Client: What is the starting design, and how does it sit? The target is a phage tail assembly chaperone from Pyramidobacter, possibly just one domain of it.

Target sequence: MADEGTDVKALRDKPVLYPELEYVWNAFATLSGCRQFSIVGAGAIPVSEVLAYCDLMKIGDVEERSDILYLIQAMDNVFLSEINKTKSKTKAK

Starting binder: GLSLEEAKRQVKLQLRTFYRQLRSFFDAEGVRFDAKDFYKMLRRTPTQRRRARQLGLTDEDFEEILEELLEEIEEEEEEEEEERRRRRRR

Predicted structure:
Amino acid sequence: MADEGTDVKALRDKPVLYPELEYVWNAFATLSGCRQFSIVGAGAIPVSEVLAYCDLMKIGDVEERSDILYLIQAMDNVFLSEINKTKSKTKAK
Amino acid sequence: GLSLEEAKRQVKLQLRTFYRQLRSFFDAEGVRFDAKDFYKMLRRTPTQRRRARQLGLTDEDFEEILEELLEEIEEEEEEEEEERRRRRRR
């Protein structure tokens, strides 16, 4: 009897091929609570907070840090573009 | 050890999971986020291309995976909208 079901389980138990996606997601979700909100709108996630997160997670490689910052800022740009568009229409300066 | 086709399938599955996580987060915040936003974000990310090449995928393979994923998600969302219209008409 073939163990083809075992192959499927083995693939599910193997390391994730793109481990960066999981911790970048976790970082964005965590750091979204650190952004500042004001009467003029939502602020960006501070770069200093992203760097502190990298330090906490023992990510020291400069290129890896840059890639993480890039992804977080890309996600943050989409978030800010949408939330500030709506808030700007409803709030006076 | 993975075949090329299996590697493509696994990469696509992980990207789909990532999209669903982001979509759910943005929905909870009341912020629009769709498959086009996801596609644009990932096309420009060097780390994901480097990882794909380590698995034996060309840049064209990665672009194809992203394009297929975009089309599949947009088809799913279109079908959901049509089903909602059907319910309203019944």

Consultant: All the structures and outcomes here are model predictions, not measurements. The binder's first helix lays F18, L22, F25 and F26 along a hydrophobic stretch of the target that includes L21, W25, F28, M75 and F79. At one end, binder Q14 hydrogen-bonds to the backbone of target L17 and Y18. At the other, binder V31 meets target F79, E82 and I83. The binder's second helix touches target Y70, A74 and M75, while its third pairs R50 with target D67 and R51 with target E20.

Client: Does the Q14N+F25H+Q48A+F62Y mutant improve binding?

Consultant: No, predicted binding is neither better nor worse, so the starting design remains the parent. The pose shifts. Binder N14 bonds to the backbone of target V16 instead, and H25 keeps target W25 and F28, while A48 and Y62 lose their steady contacts. Binder F18 picks up target L17, so gains may offset losses.

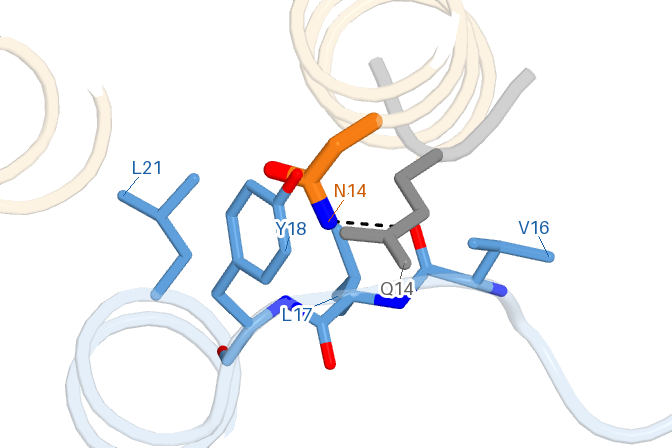
Q14N beside target V16, L17, Y18 and L21, with the old side chain gray, the new one orange and target residues blue. In every panel, a dashed line is a polar contact in that particular model; the discussion ignores those that don't recur across predictions.

Client: Does F33M+L55A bind more or less avidly than the parent?

Consultant: About equally, by prediction, and the parent stays. Binder position 33 lets go of target V78, and position 55 of target L17, while binder L22 gains target F28. Neither lost contact seems essential.

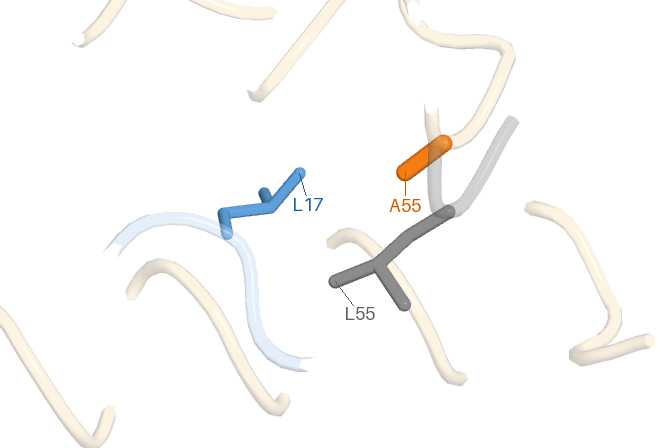
L55A with target L17.

Client: Any binding benefit from T17L?

Consultant: No predicted benefit, no harm, so it is left out. Neither side chain steadily touches the target from this first-helix position, so the added hydrophobic surface apparently goes unused.

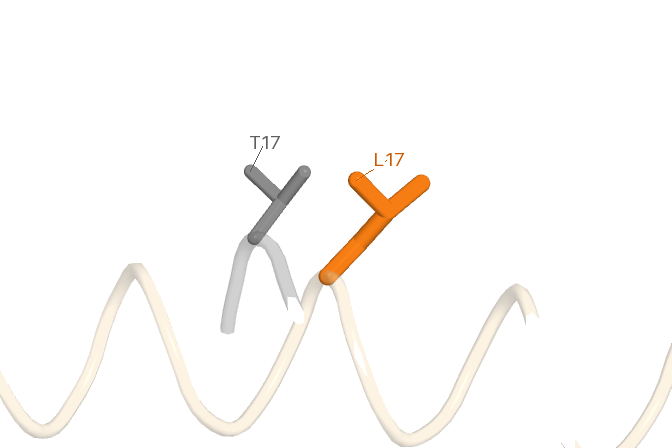
T17L, with no target residue close enough to draw.

Client: Is V31L an improvement?

Consultant: Yes, a predicted improvement, and it becomes the parent. This binder loop residue still lies against target F79, E82 and I83, but leucine reaches farther and may fill the space better. Elsewhere, binder L2 gains target L17, binder L22 replaces F26 against target F28, and binder Q48 stops packing against target Y18.

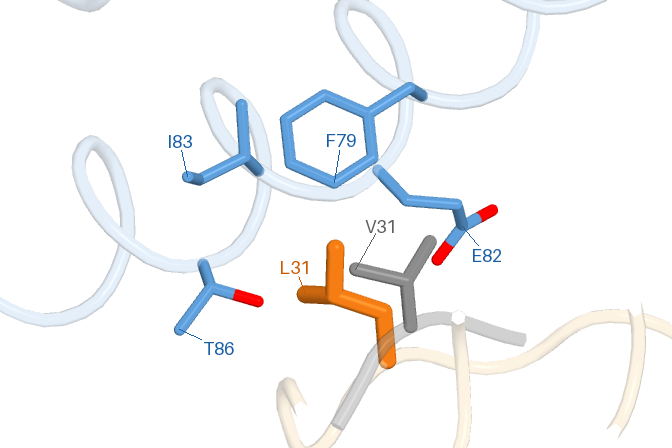
V31L among target F79, E82, I83 and T86.

Client: How does E6D compare with the parent in avidity?

Consultant: It is expected to bind about equally and isn't kept. The mutation shortens a first-helix side chain but preserves its charge, and neither version has a lasting target contact.

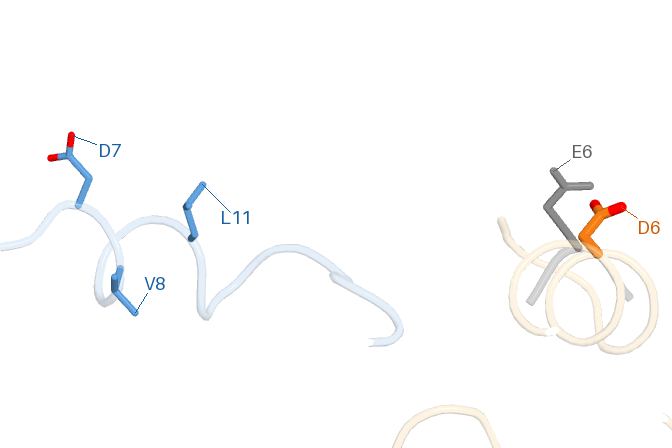
E6D with target D7, V8 and L11.

Client: Any benefit from Q14M+F25V?

Consultant: None. It's a predicted liability and is dropped. Binder M14 still packs against target L17 and Y18 and adds L21, but the hydrogen bond to the Y18 backbone is gone, as methionine lacks an amide. The smaller V25 keeps target W25 and F28 but loses F79, which F25 reaches in this parent. The pose also shifts. Either mutation could be responsible.

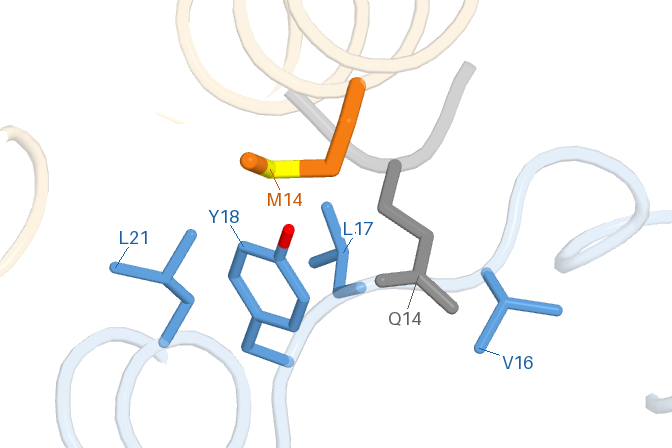
Q14M near target V16, L17, Y18 and L21.

Client: Does Q21M+T47S improve binding?

Consultant: Yes, the prediction improves, and both mutations join the parent. In the first helix, M21 keeps target W25 and adds L17, hydrophobic partners that plausibly suit methionine better than glutamine. In the third, S47 keeps target D67 but gives up Y18. Binder Q48 gains a hydrogen bond to target E20, and binder Q14 one to the target V16 backbone. The credit belongs to the pair.

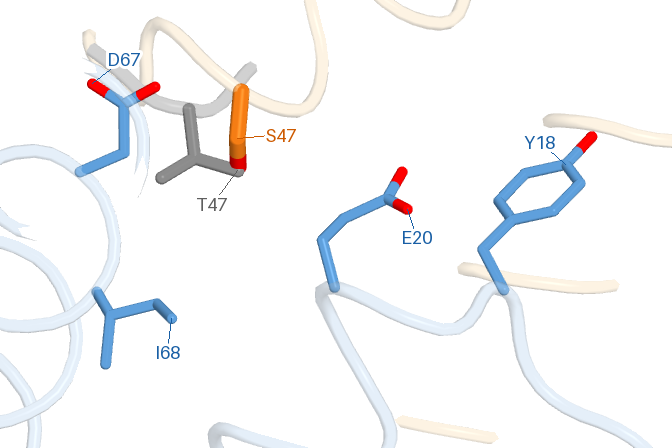
T47S with target Y18, E20, D67 and I68.

Client: Does F18M+L22F+L31V+R50I bind more or less avidly?

Consultant: Far less avidly, by prediction, so the parent stands. In the parent, F18 and L22 cover target W25 and its hydrophobic neighbors, L31 meets target F79, and R50 forms salt bridges with target E63 and D67. Isoleucine cannot form those bridges, and L31V reverses an earlier gain. But the mutant has no reliable placement, so its contacts can't identify the cause.

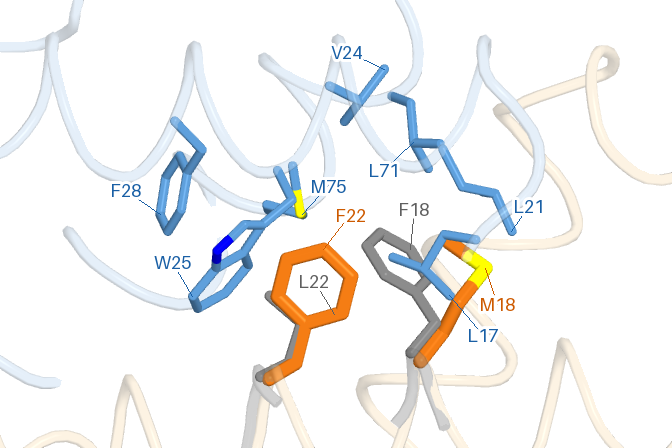
F18M and L22F laid onto the parent's pose, near target L21, W25, F28, L71 and M75.

Client: Any benefit from F18M alone?

Consultant: None. It's a large predicted liability and is discarded. Binder F18 spans target L21, W25 and L71, whereas methionine retains only L21. Farther off, binder R32 loses its salt bridge to target E82, and binder D37 comes near that like charge. The broad, rigid ring probably seats the whole helix, and losing it could explain much of the previous result.

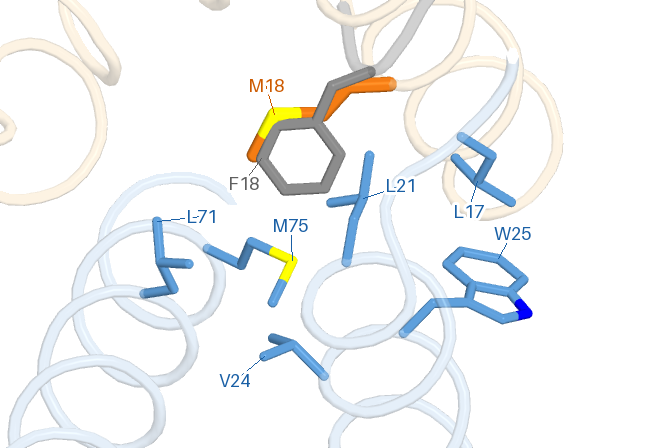
F18M facing target L21, W25, L71 and M75.

Client: Does T45S represent an improvement?

Consultant: No, computed binding is about level, and the parent keeps threonine. That loop residue rests on target L71, while serine, a methyl group smaller, only grazes Y70 and L71. A new hydrogen bond from the binder M41 backbone to target Y70 may compensate.

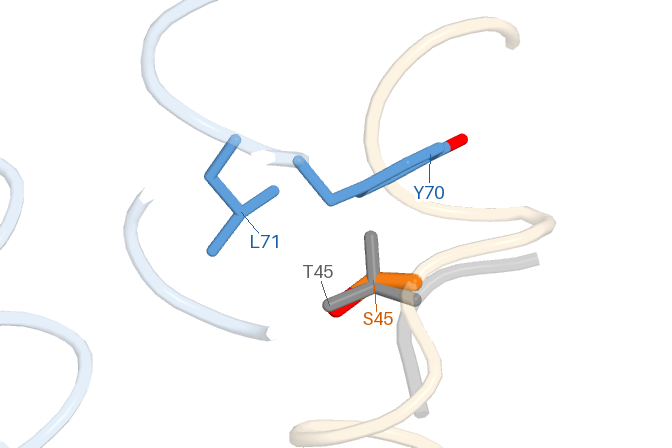
T45S beside target Y70 and L71.

Client: Is Q14N+L22I+T45S+P46K more or less avid than the parent?

Consultant: More avid, the prediction says, and all these mutations carry forward. Binder N14 keeps the bond to the target Y18 backbone but drops the one to V16. Binder I22 holds target W25 and M75, as leucine does. S45 again loosens its hold on target L71, and K46 trades proline's contact with target Y70 for a brush with D67. Meanwhile, binder F18 gains target M75, binder F26 regains target F28, and the M41 backbone bond reappears. Better hydrophobic packing may explain the gain. T45S is neutral alone, and none of the others is isolated.

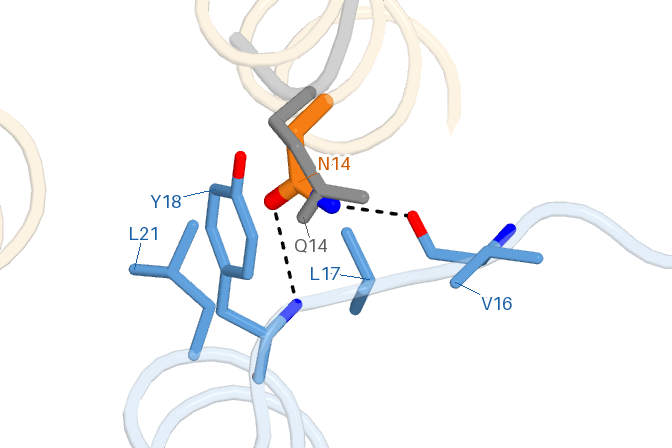
Q14N with target V16, L17, Y18 and L21.

Client: Any binding benefit from L42M+E81D?

Consultant: No benefit or harm is predicted, so neither is kept. In the second helix, M42 just skims target L21 and L71, where leucine has no steady contact. Binder position 81, in the fourth helix, stays off the interface.

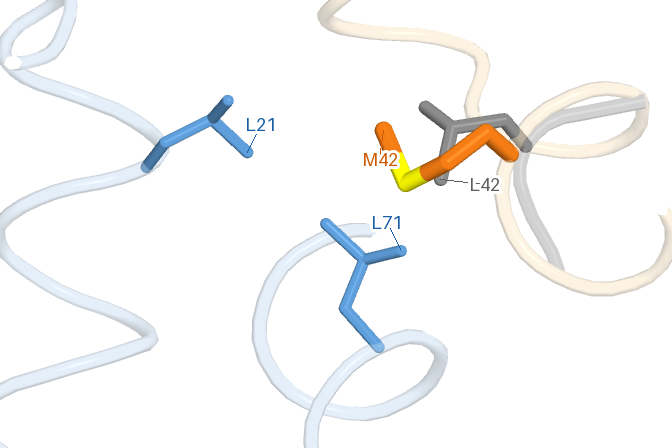
L42M near target L21 and L71.

Client: Is F18K+I22V+L31A+R32D an improvement?

Consultant: No, a large predicted regression, and the parent stays. No dependable pose emerges, so any explanation is inference. K18 puts a charge where phenylalanine meets target L17, L21, W25 and M75. V22 and A31 shrink hydrophobic contacts, and D32 replaces the salt-bridge partner of target E82 with another acid.

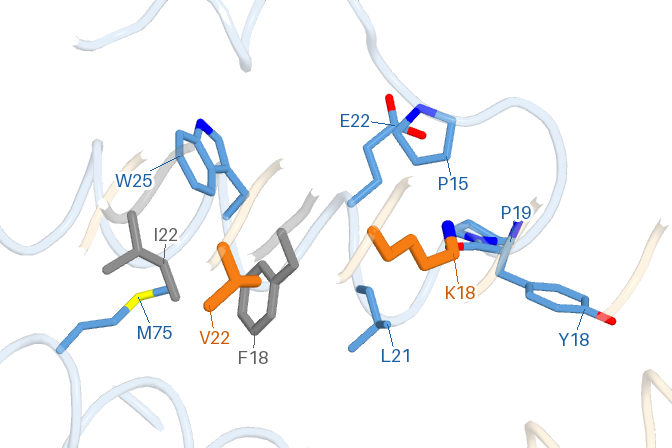
F18K and I22V with target Y18, L21, W25 and M75.

Client: Does F18Y+E29R+Q48I+R51L bind more or less avidly?

Consultant: Much less avidly in the model, so it is set aside. Tyrosine at binder position 18 keeps only target L21, perhaps because its hydroxyl fits poorly in a hydrophobic site. Binder I48 and L51 still touch the target but lose the hydrogen bond and salt bridge to its E20. Binder R29, like the glutamate it replaces, hardly reaches target F79. The tyrosine can't be blamed alone.

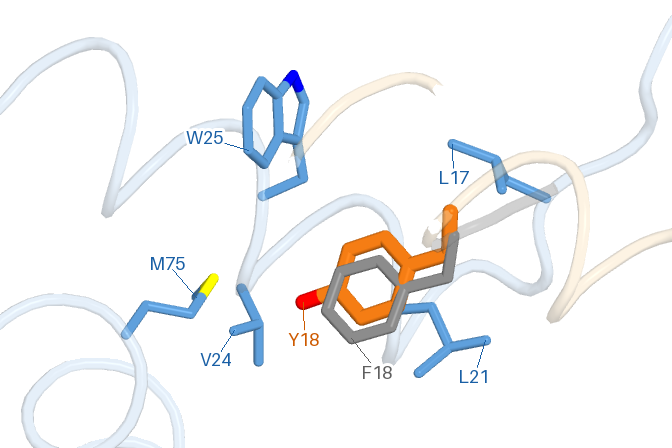
F18Y against target L17, L21, W25 and M75.

Client: Any benefit from M41I+S47R?

Consultant: No predicted benefit, no harm, and the parent is unchanged. Binder I41 keeps target Y70, A74 and M75 but loses L71. Binder R47 gives up a backbone hydrogen bond to target D67 while gaining a salt bridge to E64 and contact with E20. Arginine suits that acidic patch, but the changes may cancel out.

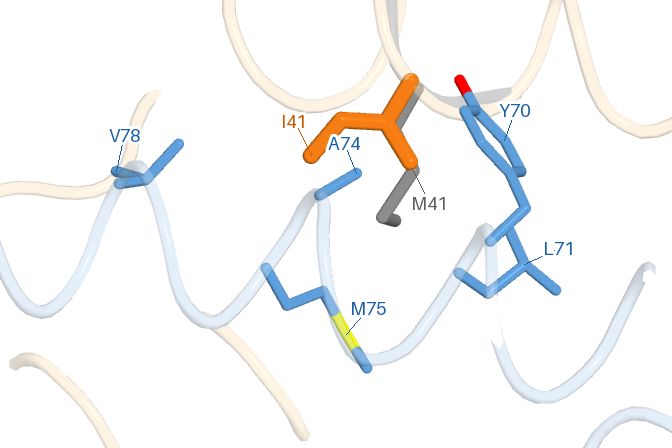
M41I near target Y70, L71, A74 and M75.

Client: Does V11T+E29H+L31F+Q48Y improve binding?

Consultant: No, it's a large computed regression and isn't adopted. Binder T11 loses a faint contact with target Y18, H29 settles against target F79, and F31 keeps leucine's partners. Binder Y48 adds target Y18 but forfeits the E20 hydrogen bond, and binder N14 loses its bond to the target backbone. Those polar losses or crowding by the new rings may matter, though the contacts don't fully explain so large a drop.

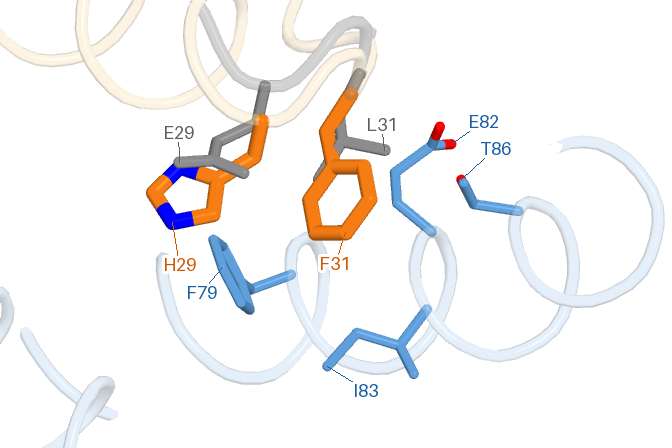
L31F and E29H with target F79, E82, I83 and T86.

Client: Which design is best overall, and what does this target want?

Consultant: The best carries Q14N+Q21M+L22I+V31L+T45S+P46K+T47S. It is predicted to bind far better than the start, with a confidently modelled interface.

Final binder: GLSLEEAKRQVKLNLRTFYRMIRSFFDAEGLRFDAKDFYKMLRRSKSQRRRARQLGLTDEDFEEILEELLEEIEEEEEEEEEERRRRRRR

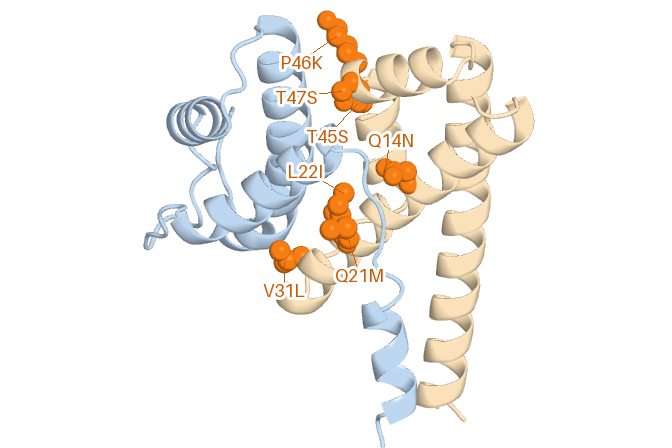
The final complex, with the target pale blue, the binder pale orange and side chains that differ from the start as orange spheres.

The predictions favor a hydrophobic first-helix face built around binder F18, against target L17, L21, W25 and M75. Binder M21, I22, F25 and F26 extend that face toward target F28 and F79. At binder position 31, leucine is favored over valine for meeting target F79, E82 and I83.

Around this core, the best design uses an amide at binder position 14 to bond to the target Y18 backbone, and binder M41 to cover target L71, A74 and M75. It answers the target's acids with binder R32 at E82, R50 at E63 and D67, and Q48 and R51 at E20, though these polar roles are never tested singly.

Above all, the predictions argue against replacing binder F18, since every mutant that does so fares far worse. More tentatively, they discourage removing the polar partners of the target's backbone and acids, and they offer little reason to alter positions that don't touch the target.